# Side-chain swaps in a minibinder against ribonuclease VapC

The site on ribonuclease VapC from Actinomycetales bacterium mxb001 posed a problem of mixed chemistry. Its helices and loops interspersed aromatic rings with charged groups, so a binder had to cover nonpolar surface while accommodating polar neighbors. All structures and binding outcomes here were computed, and none was measured.

Target sequence: MIVPDVNLLLYAMNYDSDQHEAAWTWWESAQHGPERIGLAWSVITAYIRLTTSPVVMPRPLSVEQATADARSWTESPLTDMLVPGSEHLHVMERLLDEAGNGGELTSDAHLAALAMENAGTVFSTDHDFARFPSIRWVNPLDR

Starting binder: DDDDDDDDGRRYSELDQAILKWLMKRVKYHSRRFQEFLDDKKKDKDGDFDDDERREFNFLRQAFLRIYRFLLKYILILKAQ

In silico complex, binder last:
């Protein structure tokens, strides 16, 4: 199961980014299988918030455009929407203990915990995921 | 059905039908975004676009072509099993 972080989706949909072509190619290919996509709602909400923000984006999307992108991903037959299990906070605590820190790592630990609960791999350009030795993490753009 | 027990007689699974429907929706979506870009700019194609508009044109065109090729490839895979 492929569990994408928001930064890959931001690059994929922002043609002004230097990493756009690589991220877009990866993301489109990933959506066509054979592996399933595991989407976190925290990733979807961050995508909509960041892409519609004029502070973050040189050319912000409208709400209609951002939600159309998100809808295309969530409506895929190969997508599972990930929800925390009953042990989710316990899994997050173990991950944060492994990293020896909280703070900025808390949202990364949440996504990592969702991936662990679903036997998934986190796909992200954020090297902070290397701080969780118990998870599988890949940066697909390092190629 | 009794005379066509092969690939063409074997109908697509519920999952394959859902994926085809989803791919067709994506082709339509990317086609509409490209058309909206052209309508918004109301320009000739002969380089009236600035560098940013030219990048957006190329992105929207490639997005459509890539998703269309995935749809075609998926149909070919289903026919080949």
């Amino acid at each position: 199961m492929i569990v994408p972080d928001v930064n890959l989706l931001l690059y994929a949909m922002n043609y002004d980014s230097d990493q756009h072509e690589a991220a877009w190619t990866w993301w489109e290919s990933a959506q066509h299988g054979p592996e399933r996509i595991g989407l976190a709602w925290s990733v979807i909400t961050a995508y909509i918030r960041l892409t519609t923000s004029p502070v973050v984006m040189p050319r912000p999307l409208s709400v209609e455009q951002a939600t159309a992108d998100a809808r295309s991903w969530t409506e895929s037959p190969l997508t599972d929407m990930l929800v925390p299990g009953s042990e989710h906070l316990h899994v997050m605590e173990r991950l944060l203990d492994e990293a020896g820190n909280g703070g900025e790592l808390t949202s990364d630990a949440h996504l990592a915990a969702l991936a662990m609960e679903n036997a998934g791999t986190v796909f992200s350009t954020d090297h902070d995921f290397a701080r969780f030795p118990s998870i599988r993490w890949v940066n697909p753009l390092d190629r | 059905d009794d005379d066509d027990d092969d690939d063409d007689g074997r109908r697509y699974s519920e999952l394959d039908q859902a994926i085809l429907k989803w791919l067709m929706k994506r082709v339509k979506y990317h086609s509409r975004r490209f058309q909206e870009f052209l309508d918004d700019k109301k320009k000739d194609k002969d380089g009236d676009f600035d560098d940013d508009e030219r990048r957006e044109f190329n992105f929207l065109r490639q997005a459509f072509l890539r998703i269309y090729r995935f749809l075609l490839k998926y149909i070919l895979i289903l026919k080949a099993q």

The 81-residue minibinder faced the target with two helices. At each step, a script made swaps in the incumbent, the best design so far. Swapped positions always belong to the binder.

## Step 1

The first helix received I to V at position 19 and W to T at position 22. Both old residues lay against target P77, and the tryptophan also touched target Q31, H32 and S76 and hydrogen-bonded to the S72 backbone. The pair amounted to a large downgrade in predicted binding. No reliable pose emerged, plausibly because threonine could not replace the broad indole ring, although the swaps were not separated.

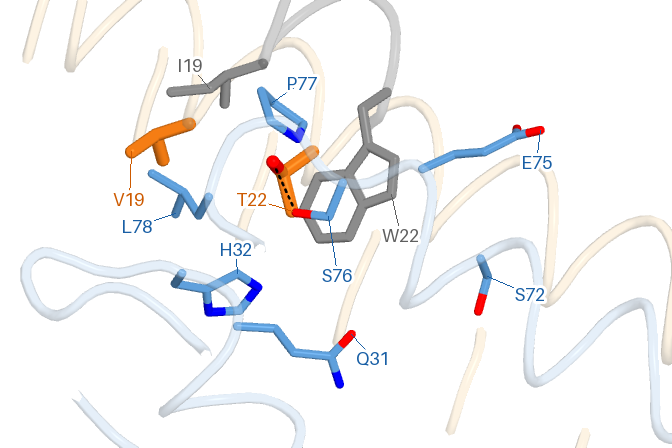
W to T at position 22 and I to V at position 19 near target Q31, H32, S72 and P77, with old side chains gray, new ones orange and target residues blue. Here and below, any dashes link polar atoms that lie close in one sampled model; the description keeps to bonds found in a majority of the models.

## Step 2

The second helix took D to H at position 52 and A to M at position 63. The aspartate paired with target R59 but sat near the like-charged target D16, while the alanine touched target W24. Modelling suggested better binding, and both swaps were kept. Histidine packed against target Y15 and R59, hydrogen-bonding to the latter, and methionine stayed on W24. Relief of repulsion, a larger nonpolar side chain or both may have helped.

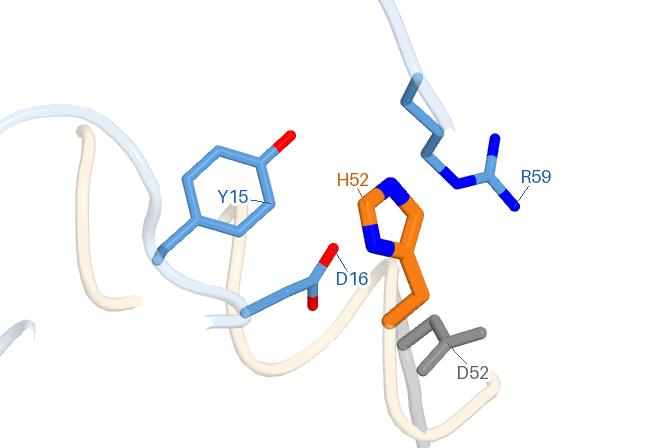
D to H at position 52, with target Y15, D16 and R59.

## Step 3

Next came E to R at position 56 and F to K at position 59. Both old residues touched target Y15, and the phenylalanine also met target H20. This variant was expected to bind far less avidly than the incumbent. It had no dependable pose, so contacts could not explain the result.

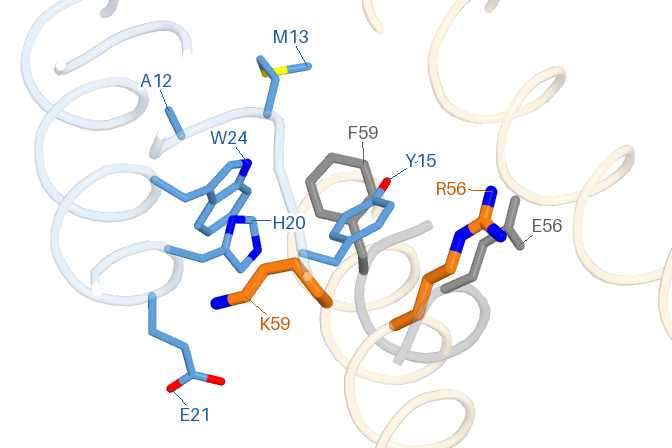
F to K at position 59 and E to R at position 56, near target Y15, H20, E21 and W24.

## Step 4

E to R at position 56 was now paired with D to E at position 48. Binder E56 rested on target Y15, while D48, in the loop, had no stable contact. Carrying these swaps, the binder was predicted to bind worse than the incumbent. Arginine still lay on Y15 and position 48 remained free, so the new positive charge had apparently found no partner in this pose.

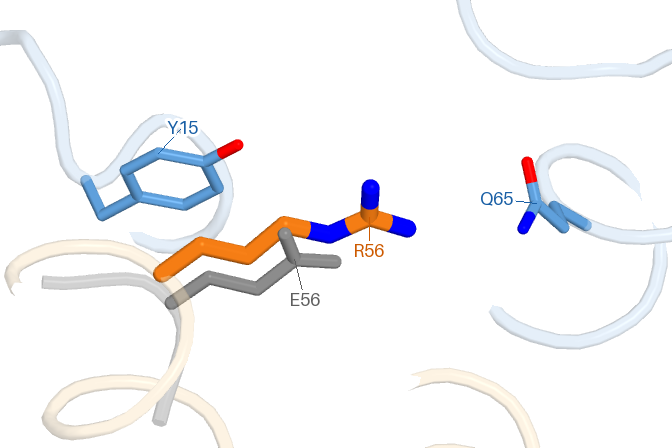
E to R at position 56, with target Y15 and Q65.

## Step 5

The swaps were I to L at position 19, which touched target P77 and L78, and F to H at position 59, which touched target Y15 and H20. The prediction counted them a loss for binding. Leucine preserved both contacts, whereas histidine kept only Y15. Reduced packing may have mattered in this pose, but neither swap was isolated.

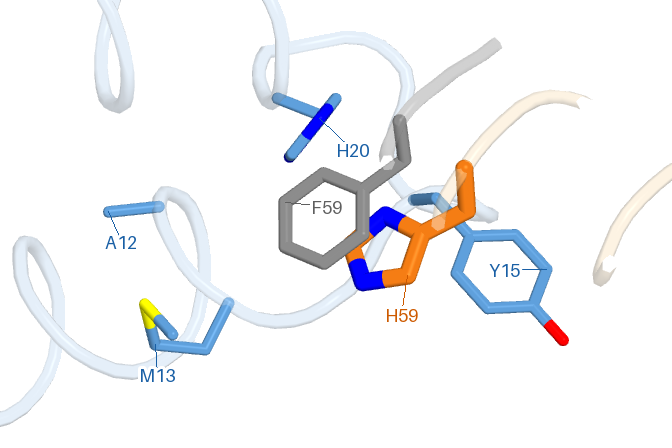
F to H at position 59, near target Y15 and H20.

## Step 6

Q to S at position 62 accompanied F to Y at position 70, where the old residues met target W24 and H32, respectively. The pair was roughly neutral for predicted binding and was not kept. Both contacts survived, suggesting that neither the glutamine's length nor an added hydroxyl mattered much.

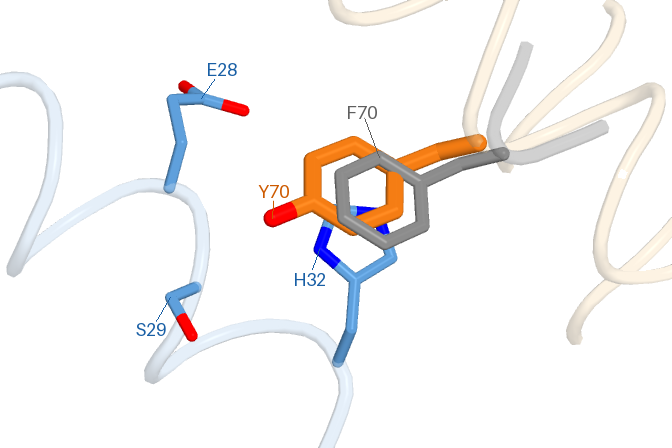
F to Y at position 70, with target E28, S29 and H32.

## Step 7

Y to R at position 12, which lacked a lasting contact, was combined with F to K at position 59, which lay on target Y15 and H20. The calculation pointed to better binding, and this variant became the incumbent.

Neither new residue touched the target steadily, but the pose shifted. Binder L23 reached target H32 and binder Y29 gained hydrogen bonds to target D69, while binder A18 and I19 left target P77. The benefit probably came from this repositioning. The same lysine had been present in step 3, so its effect seemed to depend on the accompanying swap.

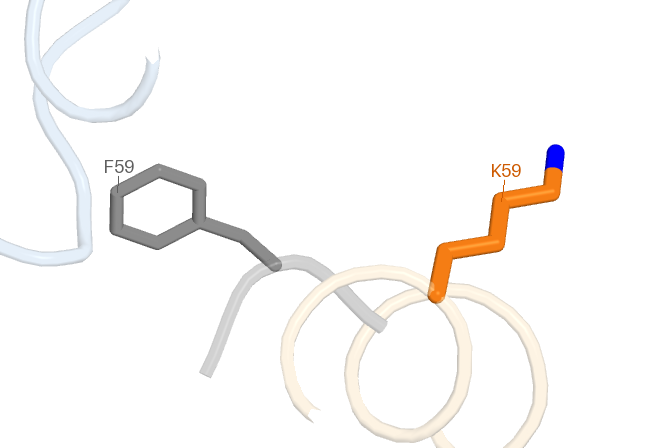
F to K at position 59, with the old binder laid onto the new pose and no target residue close enough to draw.

## Step 8

D to E at position 48 was joined by L to Q at position 72, neither site having a steady target contact. The resulting binder was expected to bind less avidly than the incumbent. Both sites stayed clear of the target, yet other contacts rearranged, and binder H30 lost its hydrogen bond to target W24. Any effect was presumably indirect.

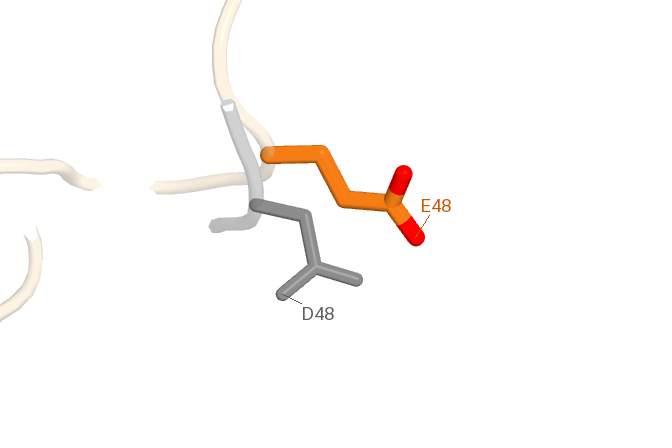
D to E at position 48, with no target residue within drawing range.

## Step 9

The second helix received F to E at position 64 and L to I at position 71. In the incumbent's pose, the phenylalanine lay against target Y15, H20 and W24, and the leucine against target H32. With these swaps, modelled binding fell far below the incumbent's. Both positions lost contact and the pose moved. A carboxylate was probably ill suited to the aromatic cluster, though the branched isoleucine may also have contributed.

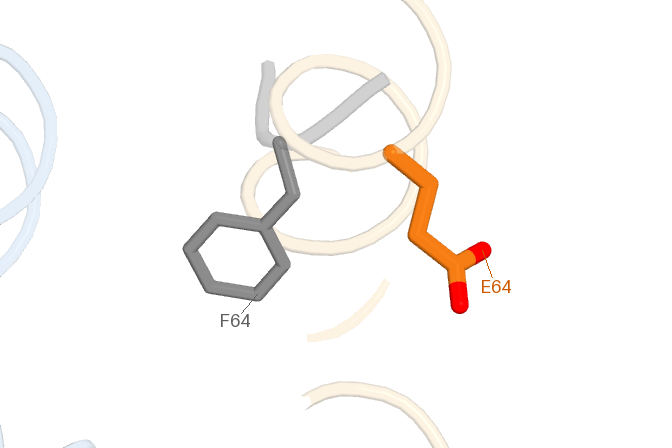
F to E at position 64, with the old binder laid onto the new pose and no nearby target residue to show.

## Step 10

This step combined D to W at position 40, which grazed target R59, with I to H at position 67, which covered target W24 and T25. The pair was judged a heavy loss for predicted binding. Tryptophan found no stable partner, histidine retained only W24, and binder R26 lost a hydrogen bond to target S72. A polar ring may have fitted poorly where isoleucine had packed, but the tryptophan could not be excluded as a cause.

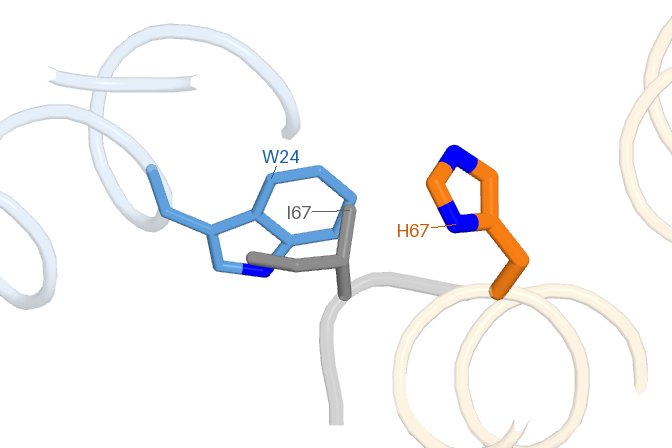
I to H at position 67 beside target W24, with the old binder laid onto the new pose.

## Step 11

R to M at position 26 came with F to S at position 64. The arginine formed a salt bridge with target E28, touched H32 and hydrogen-bonded to S72, while the phenylalanine met target Y15, H20 and W24. Together they were a severe downgrade in computed binding. No pose could be assigned with confidence. Methionine lacked the charge and hydrogen-bond donors, and serine lacked the ring, so either loss might have sufficed.

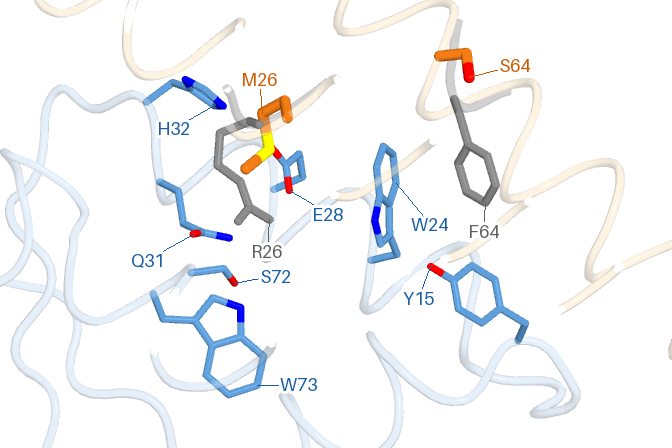
R to M at position 26 and F to S at position 64, laid onto the earlier pose near target Y15, W24, E28, H32 and S72.

## Step 12

The swaps were L to Y at position 23, against target H32, and M to G at position 63, against target E21 and W24. Modelling indicated much poorer binding. The pose was again unresolved. Glycine may have removed packing and weakened the helix, or tyrosine may have crowded H32.

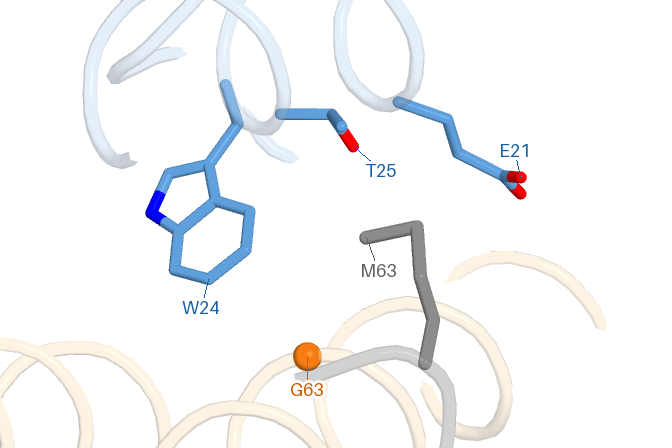
M to G at position 63, laid onto the earlier pose beside target E21, W24 and T25.

## Step 13

D to E at position 48 and E to R at position 56 were applied again, this time to an incumbent in which neither residue had a persistent contact. The variant was expected to bind more avidly, and it became the new incumbent.

Arginine formed a salt bridge with target E21 and hydrogen bonds to the backbones of target Y15 and S17, while position 48 stayed free. The same pair had lowered predicted binding in step 4. The shift at step 7 had probably brought these acceptors within the arginine's reach.

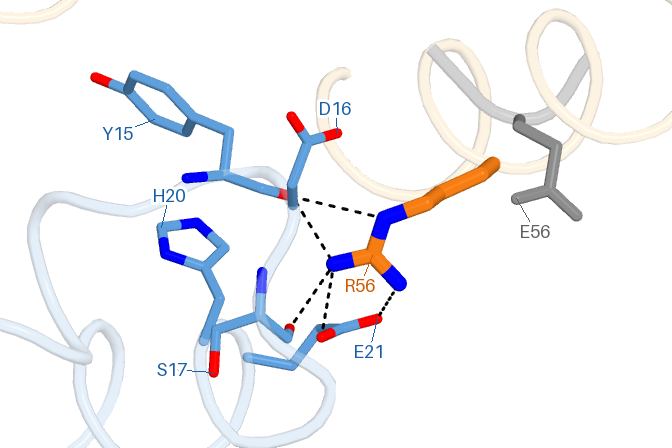
E to R at position 56, with target Y15, S17 and E21.

## Step 14

The first helix took I to A at position 19, then on target P77 and L78, and E to K at position 36, which brushed target Q65. Carrying both, the binder was predicted to bind better, and both were retained.

Alanine lost contact and lysine remained marginal. However, binder W22 gained a hydrogen bond to the target Q31 backbone, binder K25 regained a salt bridge with target E75, and binder R26 packed on target H32. The smaller residue may have let the helix settle, or the added positive charge may have suited the acidic surface.

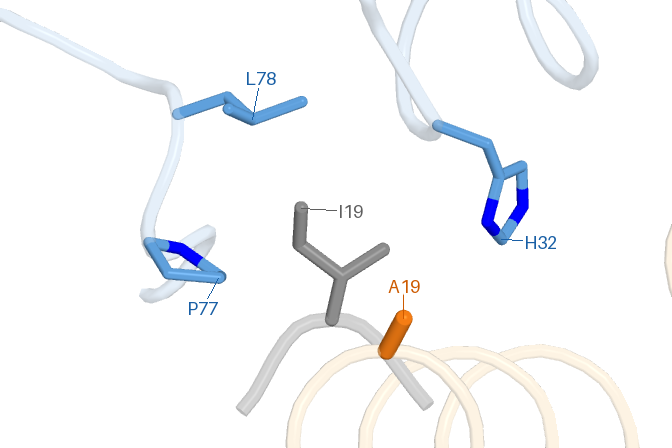
I to A at position 19, with target H32, P77 and L78.

## Step 15

L to E at position 65 and R to T at position 66 altered two residues without steady target contacts. The prediction rated them about neutral for binding, and the incumbent stood. Neither new residue engaged the target, and an added hydrogen bond from the binder F34 backbone to target Y15 brought no evident benefit.

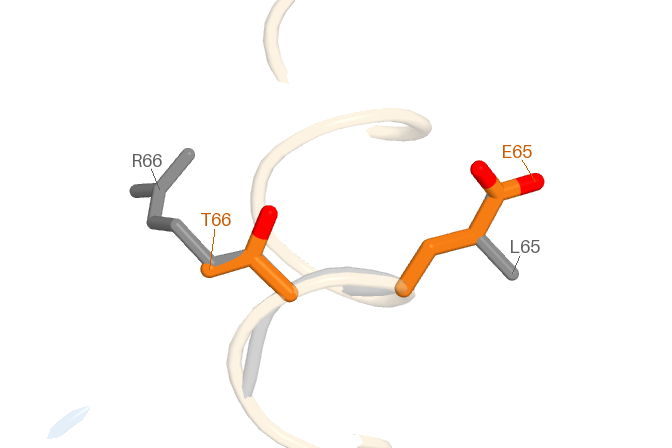
L to E at position 65 and R to T at position 66, with no target residue near enough to show.

## Step 16

L to E at position 20 was paired with Y to Q at position 74, both outside the interface. This was an essentially neutral change in modelled binding and was not adopted. Both positions remained out of contact, which probably explained their tolerance of polar residues.

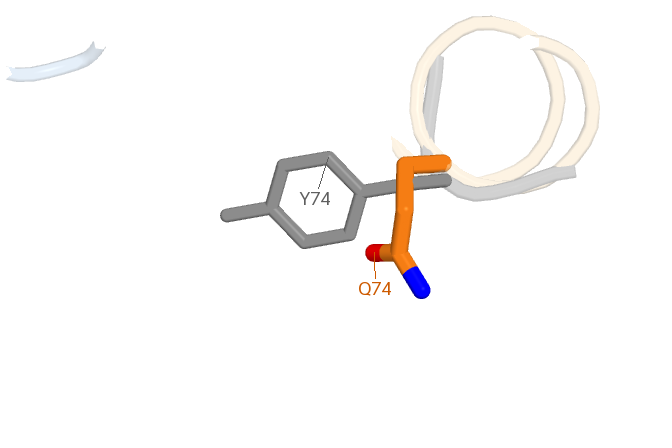
Y to Q at position 74, with no target residue in range.

## Step 17

D to A at position 50, in the loop, accompanied R to T at position 66. Neither old residue held the target. The calculation suggested nearly unchanged binding, so the incumbent remained. The new residues also made no lasting contact, implying that these charges were dispensable.

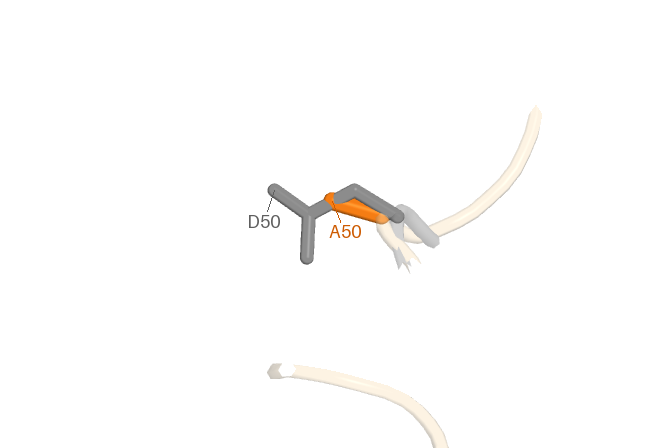
D to A at position 50, with no target residue close enough to draw.

## Step 18

R to Q at position 26 was combined with R to T at position 66. Binder R26 engaged target E28, H32 and S72, whereas R66 was free. This variant was expected to bind less avidly than the incumbent. Glutamine made a hydrogen bond to E28 but lost the salt bridge and the H32 and S72 contacts. Because the threonine had appeared in two neutral variants, position 26 was the likely cause.

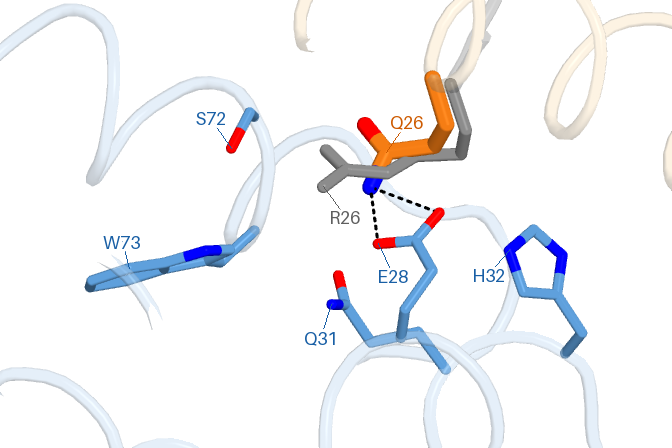
R to Q at position 26, with target E28, H32 and S72.

## The best design and what the target favored

The best design came from step 14 and carried the swaps of steps 2, 7, 13 and 14. Its interface was confidently modelled, and its predicted binding was far better than that of the start.

Final binder: DDDDDDDDGRRRSELDQAALKWLMKRVKYHSRRFQKFLDDKKKDKDGEFDDHERRRFNKLRQMFLRIYRFLLKYILILKAQ

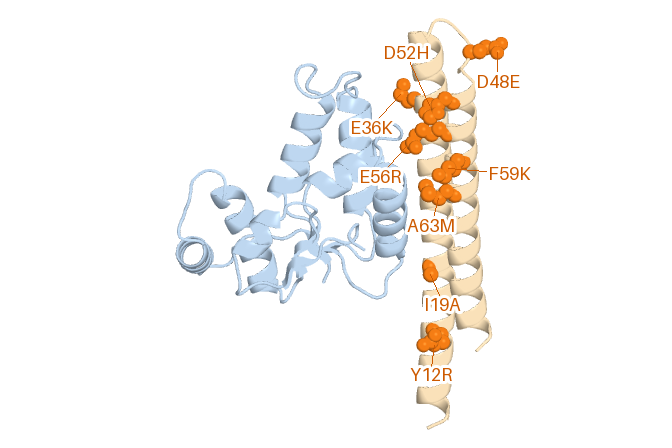
The final complex, with the target pale blue, the binder pale orange and side chains differing from the start as orange spheres.

The predictions favored nonpolar bulk over target Y15 and W24 and their neighbors, supplied by binder F34, F37, L60, M63, F64 and I67. Leucines at binder positions 23 and 71 covered target H32, and binder W22 lay on target E75, S76 and P77. Of these, F34, F37 and L60 were never swapped.

Around this packing, the models favored long basic side chains that could reach acids and backbone acceptors together: binder R26 at target E28 and S72, and binder R56 at target E21, Y15 and S17. Binder K25, R33 and K41 formed further salt bridges, and Y29, H30 and Y68 added hydrogen bonds, though these too went untested.

The predictions argued against removing the charge at binder position 26 and, on the evidence of paired swaps, against small or polar replacements at 22, 63, 64 and 67. Positions 20, 50, 65, 66 and 74 tolerated change, and position 19 needed no bulk in the final pose. A new charge was best judged in the current pose, where a partner might or might not lie within reach.